Side-chain changes in a minibinder against an acetyltransferase

The target was the [ribosomal protein bS18]-alanine N-acetyltransferase from Tolumonas.

Target sequence: MKIEFIVPDKTHLQALYDIECRAHQYPWSHHLLSSNFGNRYFNGAILHQQQIIGFYIADLLLDESTLLNICIDPAWQGHGFGQQLLEHYLQQTAARGCIQWWLEVRASNITAQNLYQKMGYHEVGLRKNYYQNGNVSEDAFVMQRFQD

Starting binder sequence: MDELFEKFLKAVYKFLEKLSKGDSDFREIRMALSIRLNDFYYEEFKEENKGDPENLTPNSFREFKRDFRDNFREALKELLSSGEVKRILKRLRR

Structure prediction before any mutation:
Amino acid sequence: MKIEFIVPDKTHLQALYDIECRAHQYPWSHHLLSSNFGNRYFNGAILHQQQIIGFYIADLLLDESTLLNICIDPAWQGHGFGQQLLEHYLQQTAARGCIQWWLEVRASNITAQNLYQKMGYHEVGLRKNYYQNGNVSEDAFVMQRFQD
Amino acid sequence: MDELFEKFLKAVYKFLEKLSKGDSDFREIRMALSIRLNDFYYEEFKEENKGDPENLTPNSFREFKRDFRDNFREALKELLSSGEVKRILKRLRR
Repeated sequence: MKIEFIVPDKTHLQALYDIECRAHQYPWSHHLLSSNFGNRYFNGAILHQQQIIGFYIADLLLDESTLLNICIDPAWQGHGFGQQLLEHYLQQTAARGCIQWWLEVRASNITAQNLYQKMGYHEVGLRKNYYQNGNVSEDAFVMQRFQD
Repeated sequence: MDELFEKFLKAVYKFLEKLSKGDSDFREIRMALSIRLNDFYYEEFKEENKGDPENLTPNSFREFKRDFRDNFREALKELLSSGEVKRILKRLRR
């Protein structure tokens, strides 16, 4: 399938927010999403047929990057686009000197955990009750990828 | 005993110097310290928000960690530029 990658800016915010709300059980607010653009952020979007179908939000400071958010529009899940987007993120940050990558992931999100492990992340910690949404709490695994 | 400590300080100095330049030659040491530092960020975040548990959210931690990393990098740059580490290492070589 034909895909493209772009660096999104605030003109894409509504498209990203619509995907965010469809893809996550506990989506970021519009305000939070909009506050993650600027010099330290390293964001990307994946396009299929000239339509944004997924994105990531990350920071990049010197040699370290944290993946803060990543999702694929549910209509396009199950086609390998999530892996392609993550691979693009890793390649682009590595090209800019990144040697360590961090993320936190819900303990219940086995699919994402398996993808991260496939891409070289390892579980290195646990944050008890890190995710709290109303009366629901959930642990996070801390995962790190370190360039050899 | 003192010799081992001196060797440790030299390794930390070389690691800090390479870190400030984005060098990864000390991969194993850097990886171990990065895991330890990440845990330290989280413990400091919890302590700072001990009296306001509603602020113990992933988004608040992300902002805390980002700000802490910025301050840490600036402190590291100041330490290296001040010559303090070099003075300690020179003293140890005597």

Every structure and binding outcome described here was predicted by computation, not measured.

The first design combined Met31→Arg and Ser34→Gly in the binder's second helix, and the predicted outcome, compared with the start, was a gain. The starting binder had no reliable placement on the target. Now Arg31 lay against target Phe146 and hydrogen-bonded through its backbone to target Gln144, while Gly34 grazed target Gln100, Trp102 and Gln144. Glycine may have let the helix approach more closely, but neither change was tested alone. This design became the baseline.

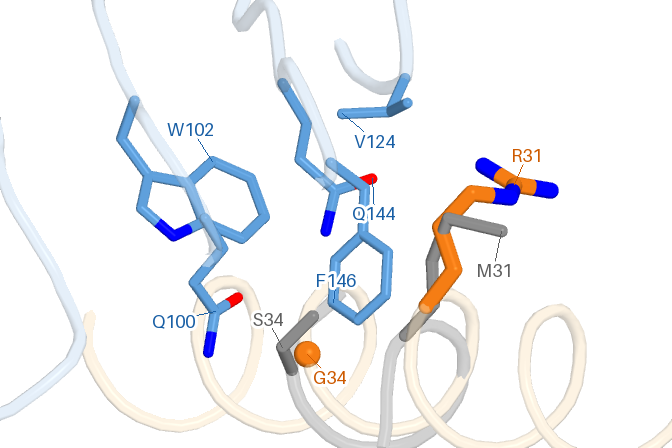
Met31→Arg and Ser34→Gly, with old side chains in gray, new ones in orange, and target Gln100, Trp102, Val124, Gln144 and Phe146 in blue. Each close-up shows one of several predicted models, with close polar atoms joined by dashes; the text counts only contacts that most of the models share.

In the Arg27→Tyr design, the modelled interaction was greatly weakened. Arg27, in the second helix, had hydrogen-bonded to the backbone of target Phe146 and Gln147 and rested against Phe146 and Asp148. With tyrosine no convincing complex emerged, perhaps because a rigid ring fitted poorly beside these polar groups.

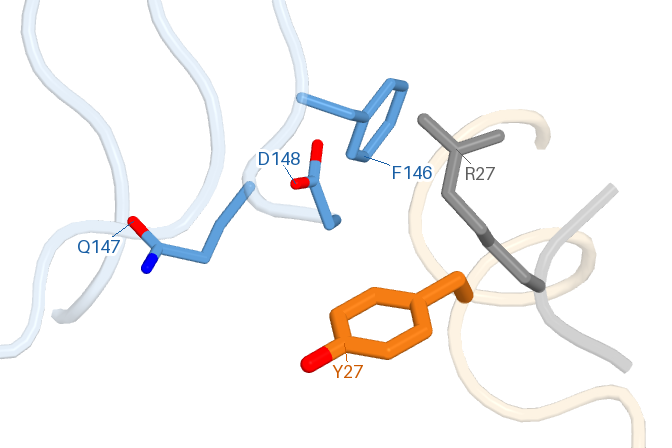
Arg27→Tyr beside target Phe146, Gln147 and Asp148.

When Glu6→Ile, Arg31→Phe and Arg69→Tyr were put into the baseline, predicted affinity fell sharply. Glu6, in the first helix, had touched target Leu62, and Arg31 had touched target Phe146. Arg69, in the third helix, had formed salt bridges with target Asp59 and Glu64, which neutral tyrosine could not replace. The binder lost its defined position, though no single change could be blamed.

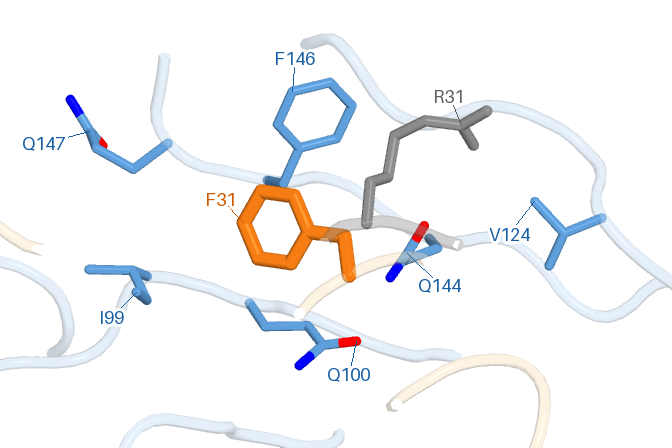
Arg31→Phe among target residues including Val124, Gln144 and Phe146.

In terms of computed binding, Arg27→Phe with Phe61→Lys and Arg62→Phe was a long step backward. In the third helix, Phe61 had leaned on target Tyr130, while Arg62 had bonded to the backbone of target Leu68 and paired with target Glu104. Exchanging charged and aromatic side chains probably disrupted these contacts along with Arg27's hydrogen bonds, and no dependable complex remained.

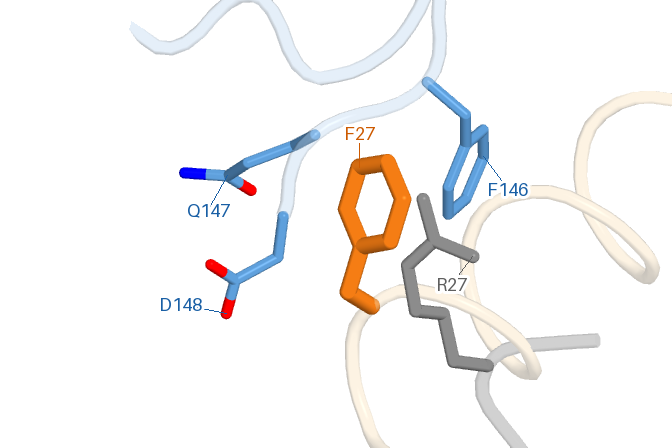
Arg27→Phe, overlaid on the earlier design's pose, with target Phe146, Gln147 and Asp148.

Arg31→Tyr alone was predicted to be a strongly affinity-reducing change. Although a ring might seem a natural partner for target Phe146, the binder no longer settled in a clear position. The site appeared to prefer arginine's flexible, charged side chain.

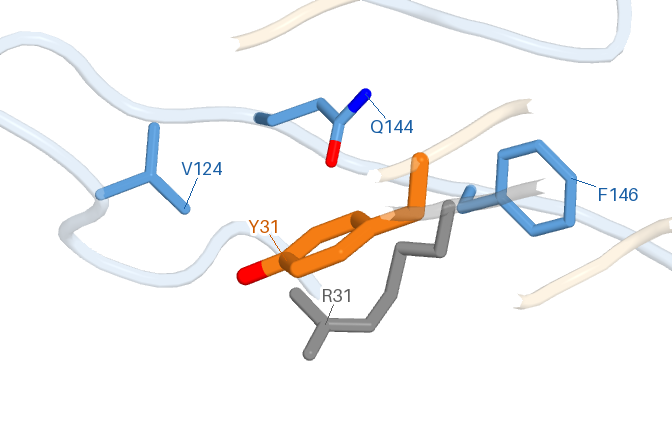
Arg31→Tyr near target Val124, Gln144 and Phe146.

Arg66→Tyr, in the third helix, was expected to raise affinity. Arginine had contacted target Arg40 and hydrogen-bonded to target Tyr41, whereas tyrosine lay across target Arg40, Asp59 and Leu61. Replacing a positive charge beside Arg40 with a broad ring plausibly eased repulsion and improved packing. Binder Glu63 took over from Asp70 in pairing with target Arg40, Arg30 gained a salt bridge to target Asp63, and Arg69 bonded to the backbone of target Leu61. The change was carried forward.

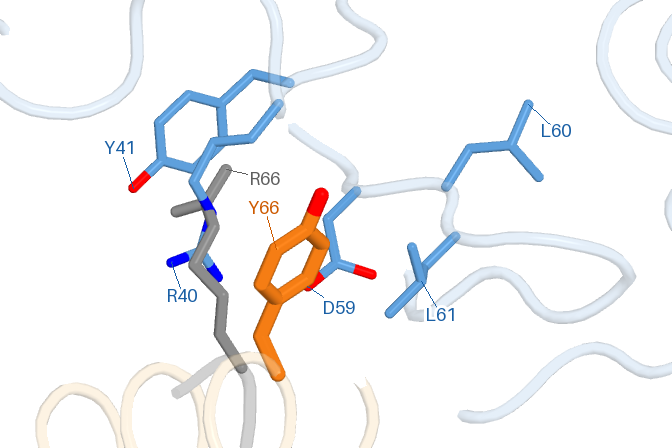
Arg66→Tyr with target Arg40, Tyr41, Asp59, Leu60 and Leu61.

The predicted outcome for Leu9→Lys, Ala32→Leu and Gly51→Glu together was a large gain over that baseline. These positions, in the first helix, second helix and a loop respectively, made no lasting contact with the target before or after, and Arg69 lost its packing against target Leu61. The contacts did not explain the gain, although an effect on the binder's own fold was possible. All three changes joined the baseline.

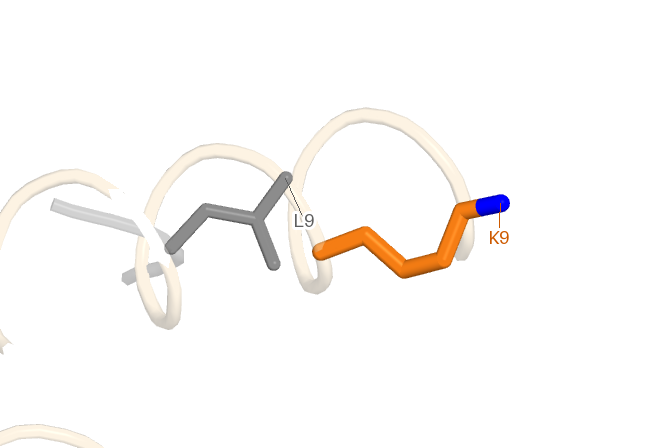
Leu9→Lys, with the old binder overlaid on the new pose and no target residue near enough to draw.

In the design with Ile35→Lys, Asn38→Asp and Tyr66→His, the modelled interaction was much weaker. Ile35, in the second helix, had nestled against target Trp102, Val124 and Gln144; lysine kept only Val124, adding a hydrogen bond to its backbone. Asp38 stayed on target Trp102 and gained a salt bridge to target Arg127. His66 hydrogen-bonded to target Arg40 but no longer reached Asp59 or Leu61. The new polar bonds apparently did not repay the lost packing.

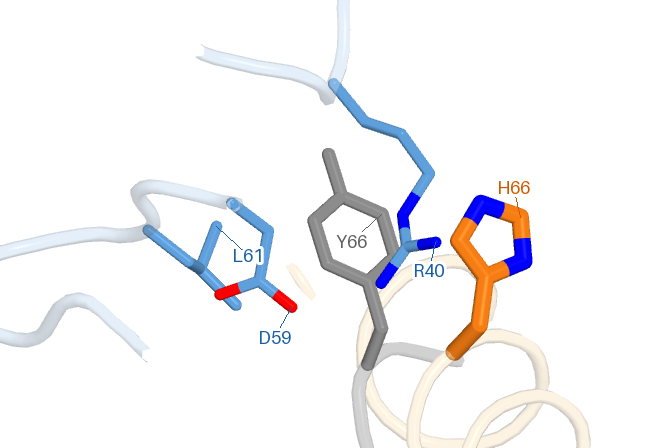
Tyr66→His beside target Arg40, Asp59 and Leu61.

When Arg69→Met was put into the binder, predicted affinity fell steeply. In this baseline, Arg69 had formed salt bridges with target Asp63 and Glu64 and bonded to the backbone of target Leu61. Methionine merely rested on Leu61. Binder Lys65 also lost its salt bridge to target Glu64, and Arg27 its hold on target Phe146, although hydrogen bonds appeared elsewhere.

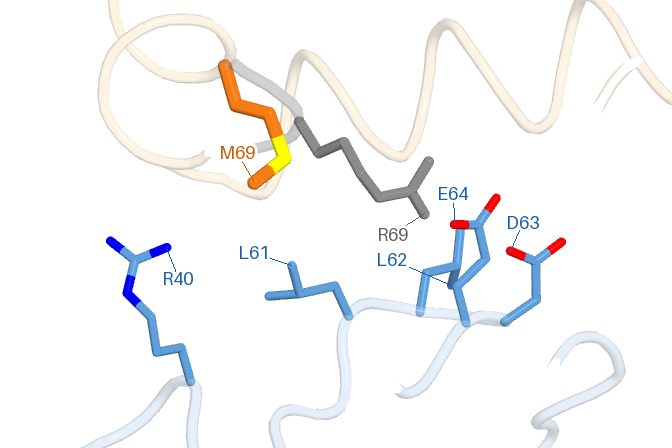
Arg69→Met with target Arg40, Leu61, Leu62, Asp63 and Glu64.

In computed binding, Leu19→Met with Arg69→Met was neither a gain nor a loss against the baseline. Position 19, in the first helix, had no stable target contact with either side chain, and Met69 again touched only target Leu61. Binder Asp70 regained its salt bridge to target Arg40, while Phe61 left target Tyr130. These shifts did not explain the difference from Arg69→Met alone, so the need for a charge at 69 remained uncertain. Neither change was kept.

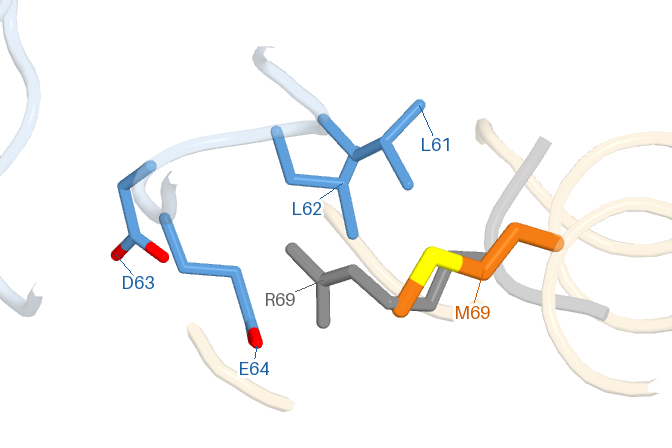
Arg69→Met near target Leu61, Leu62, Asp63 and Glu64.

Asp39→Thr with Arg69→Lys was modelled as roughly affinity-neutral. Threonine gave up a salt bridge from the second helix to target Arg127, but neighbouring Asn38 gained a hydrogen bond to that residue. Lys69 kept the salt bridge to target Glu64 and touched Leu61, while losing Asp63. Partial replacement at both sites may have sufficed, and the baseline stood.

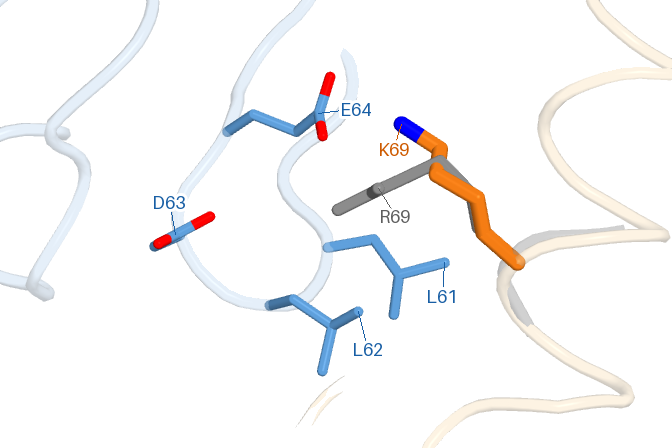
Arg69→Lys beside target Leu61, Leu62, Asp63 and Glu64.

Arg27→Ser, Tyr66→Trp and Arg73→Ser together were expected to leave affinity about intact. Ser27 traded arginine's bonds to the target backbone for a hydrogen bond to target Asp148. Trp66 kept tyrosine's partners and added target Leu60, while Ser73, in the third helix, only brushed target Leu62 where arginine had lain on Leu61 and Leu62. The larger ring may have offset the losses, but the changes were not separated, and none was adopted.

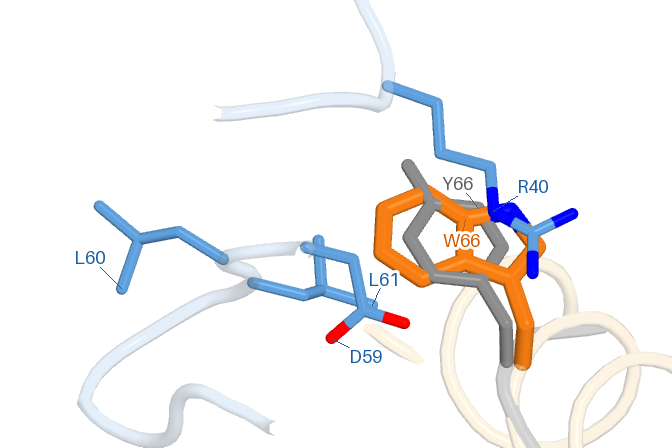
Tyr66→Trp with target Arg40, Asp59, Leu60 and Leu61.

The predicted outcome for Arg31→Asn with Arg62→Lys was a large loss. Asn31 still engaged target Gln144 and Phe146, and Lys62 stayed against target Leu68 while adding a hydrogen bond to target Asn36. However, Arg27 lost its bonds to the target backbone and Ile35 lost touch with target Gln144, suggesting that the second helix was less well seated.

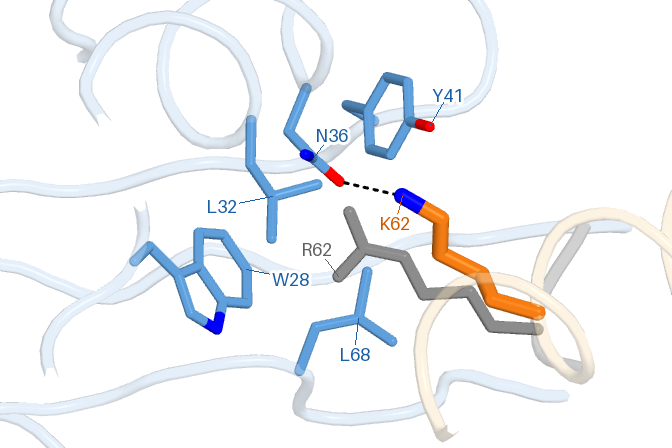
Arg62→Lys among target Trp28, Leu32, Asn36, Tyr41 and Leu68.

For modelled binding, Arg31→Leu, Phe61→Tyr and Arg62→Glu were together a major step backward. The original residues had lain against target Phe146, Tyr130 and Leu68 respectively, but the new design could not be placed reliably. Reversing the charge at 62, which had earlier paired with target Glu104, was one possible cause.

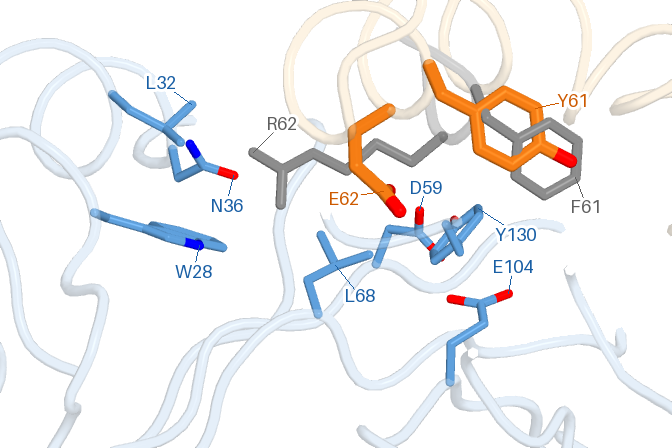
Arg62→Glu and Phe61→Tyr, overlaid on the earlier design's pose, with target residues including Leu68, Glu104 and Tyr130.

In the Val12→Thr design, the predicted interaction was essentially preserved. Neither side chain at this first-helix position made a persistent target contact. Shifts elsewhere may have balanced out: binder Asp70 paired with target Arg40, for example, as Lys65 released target Glu64. The baseline kept valine.

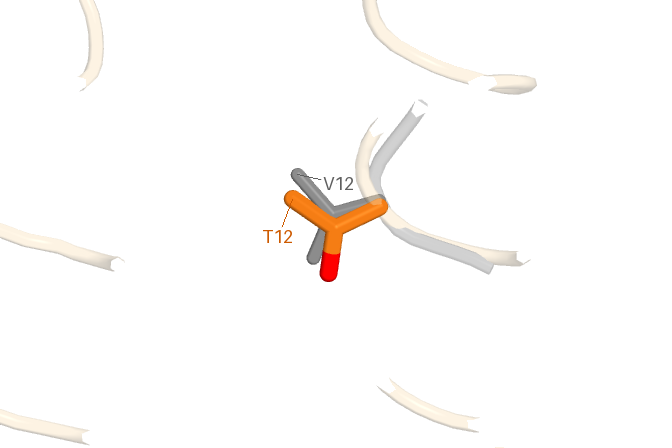
Val12→Thr, with no target residue close enough to draw.

When Arg31→Trp, Phe61→Leu and Arg62→Gln were introduced, computed affinity dropped far below the baseline. The contacts with target Phe146, Tyr130 and Leu68 gave way to an uncertain placement. This echoed the earlier designs with a ring at 31, although losing the ring at 61 or the charge at 62 could also have contributed.

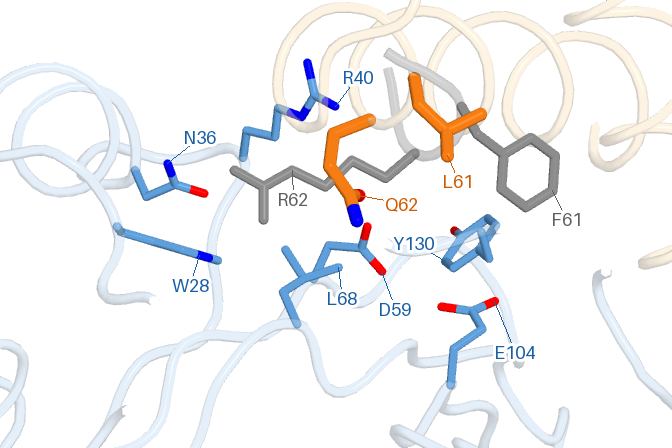
Arg62→Gln and Phe61→Leu, overlaid on the earlier design's pose, with target residues including Leu68, Glu104 and Tyr130.

The best design overall therefore carried Leu9→Lys, Met31→Arg, Ala32→Leu, Ser34→Gly, Gly51→Glu and Arg66→Tyr. It was predicted to bind far better than the start, with a confidently modelled interface.

Final binder sequence: MDELFEKFKKAVYKFLEKLSKGDSDFREIRRLLGIRLNDFYYEEFKEENKEDPENLTPNSFREFKYDFRDNFREALKELLSSGEVKRILKRLRR

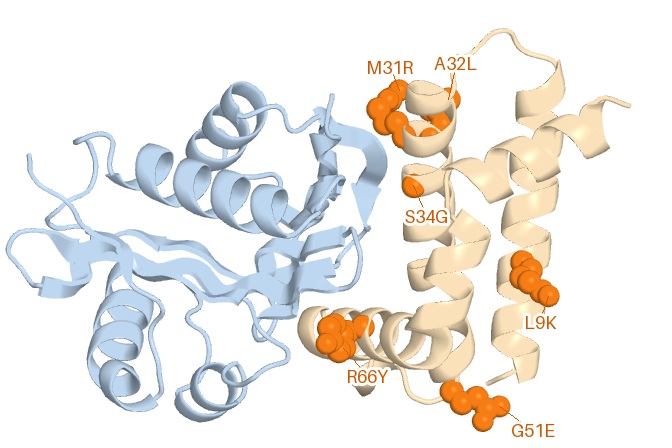
The whole final complex, with the target in pale blue, the binder in pale orange and side chains that differ from the start as orange spheres.

The predictions favored an interface carried by the binder's second and third helices. On the second, they favored arginine at 31 against target Phe146, introduced together with glycine at 34, and a hydrogen-bonding, non-aromatic residue at 27. Nonpolar Ile35 covered target Trp102 and Val124, Arg30 paired with target Asp63, and Asp39 and Tyr42 met target Arg127. On the third helix, they favored a large aromatic residue at 66 across target Arg40, Asp59 and Leu61, and, less certainly, a positive charge at 69 facing target Glu64. Phe61 on target Tyr130 and Arg62 on target Leu68 seemed worth keeping, although, like Ile35, they were never changed alone.

The predictions disfavored aromatic rings at 27 and 31, and a combination that traded packing at 35 and 66 for polar bonds. They also favored Lys9, Leu32 and Glu51 as a group, so positions outside the contact surface deserved attention too.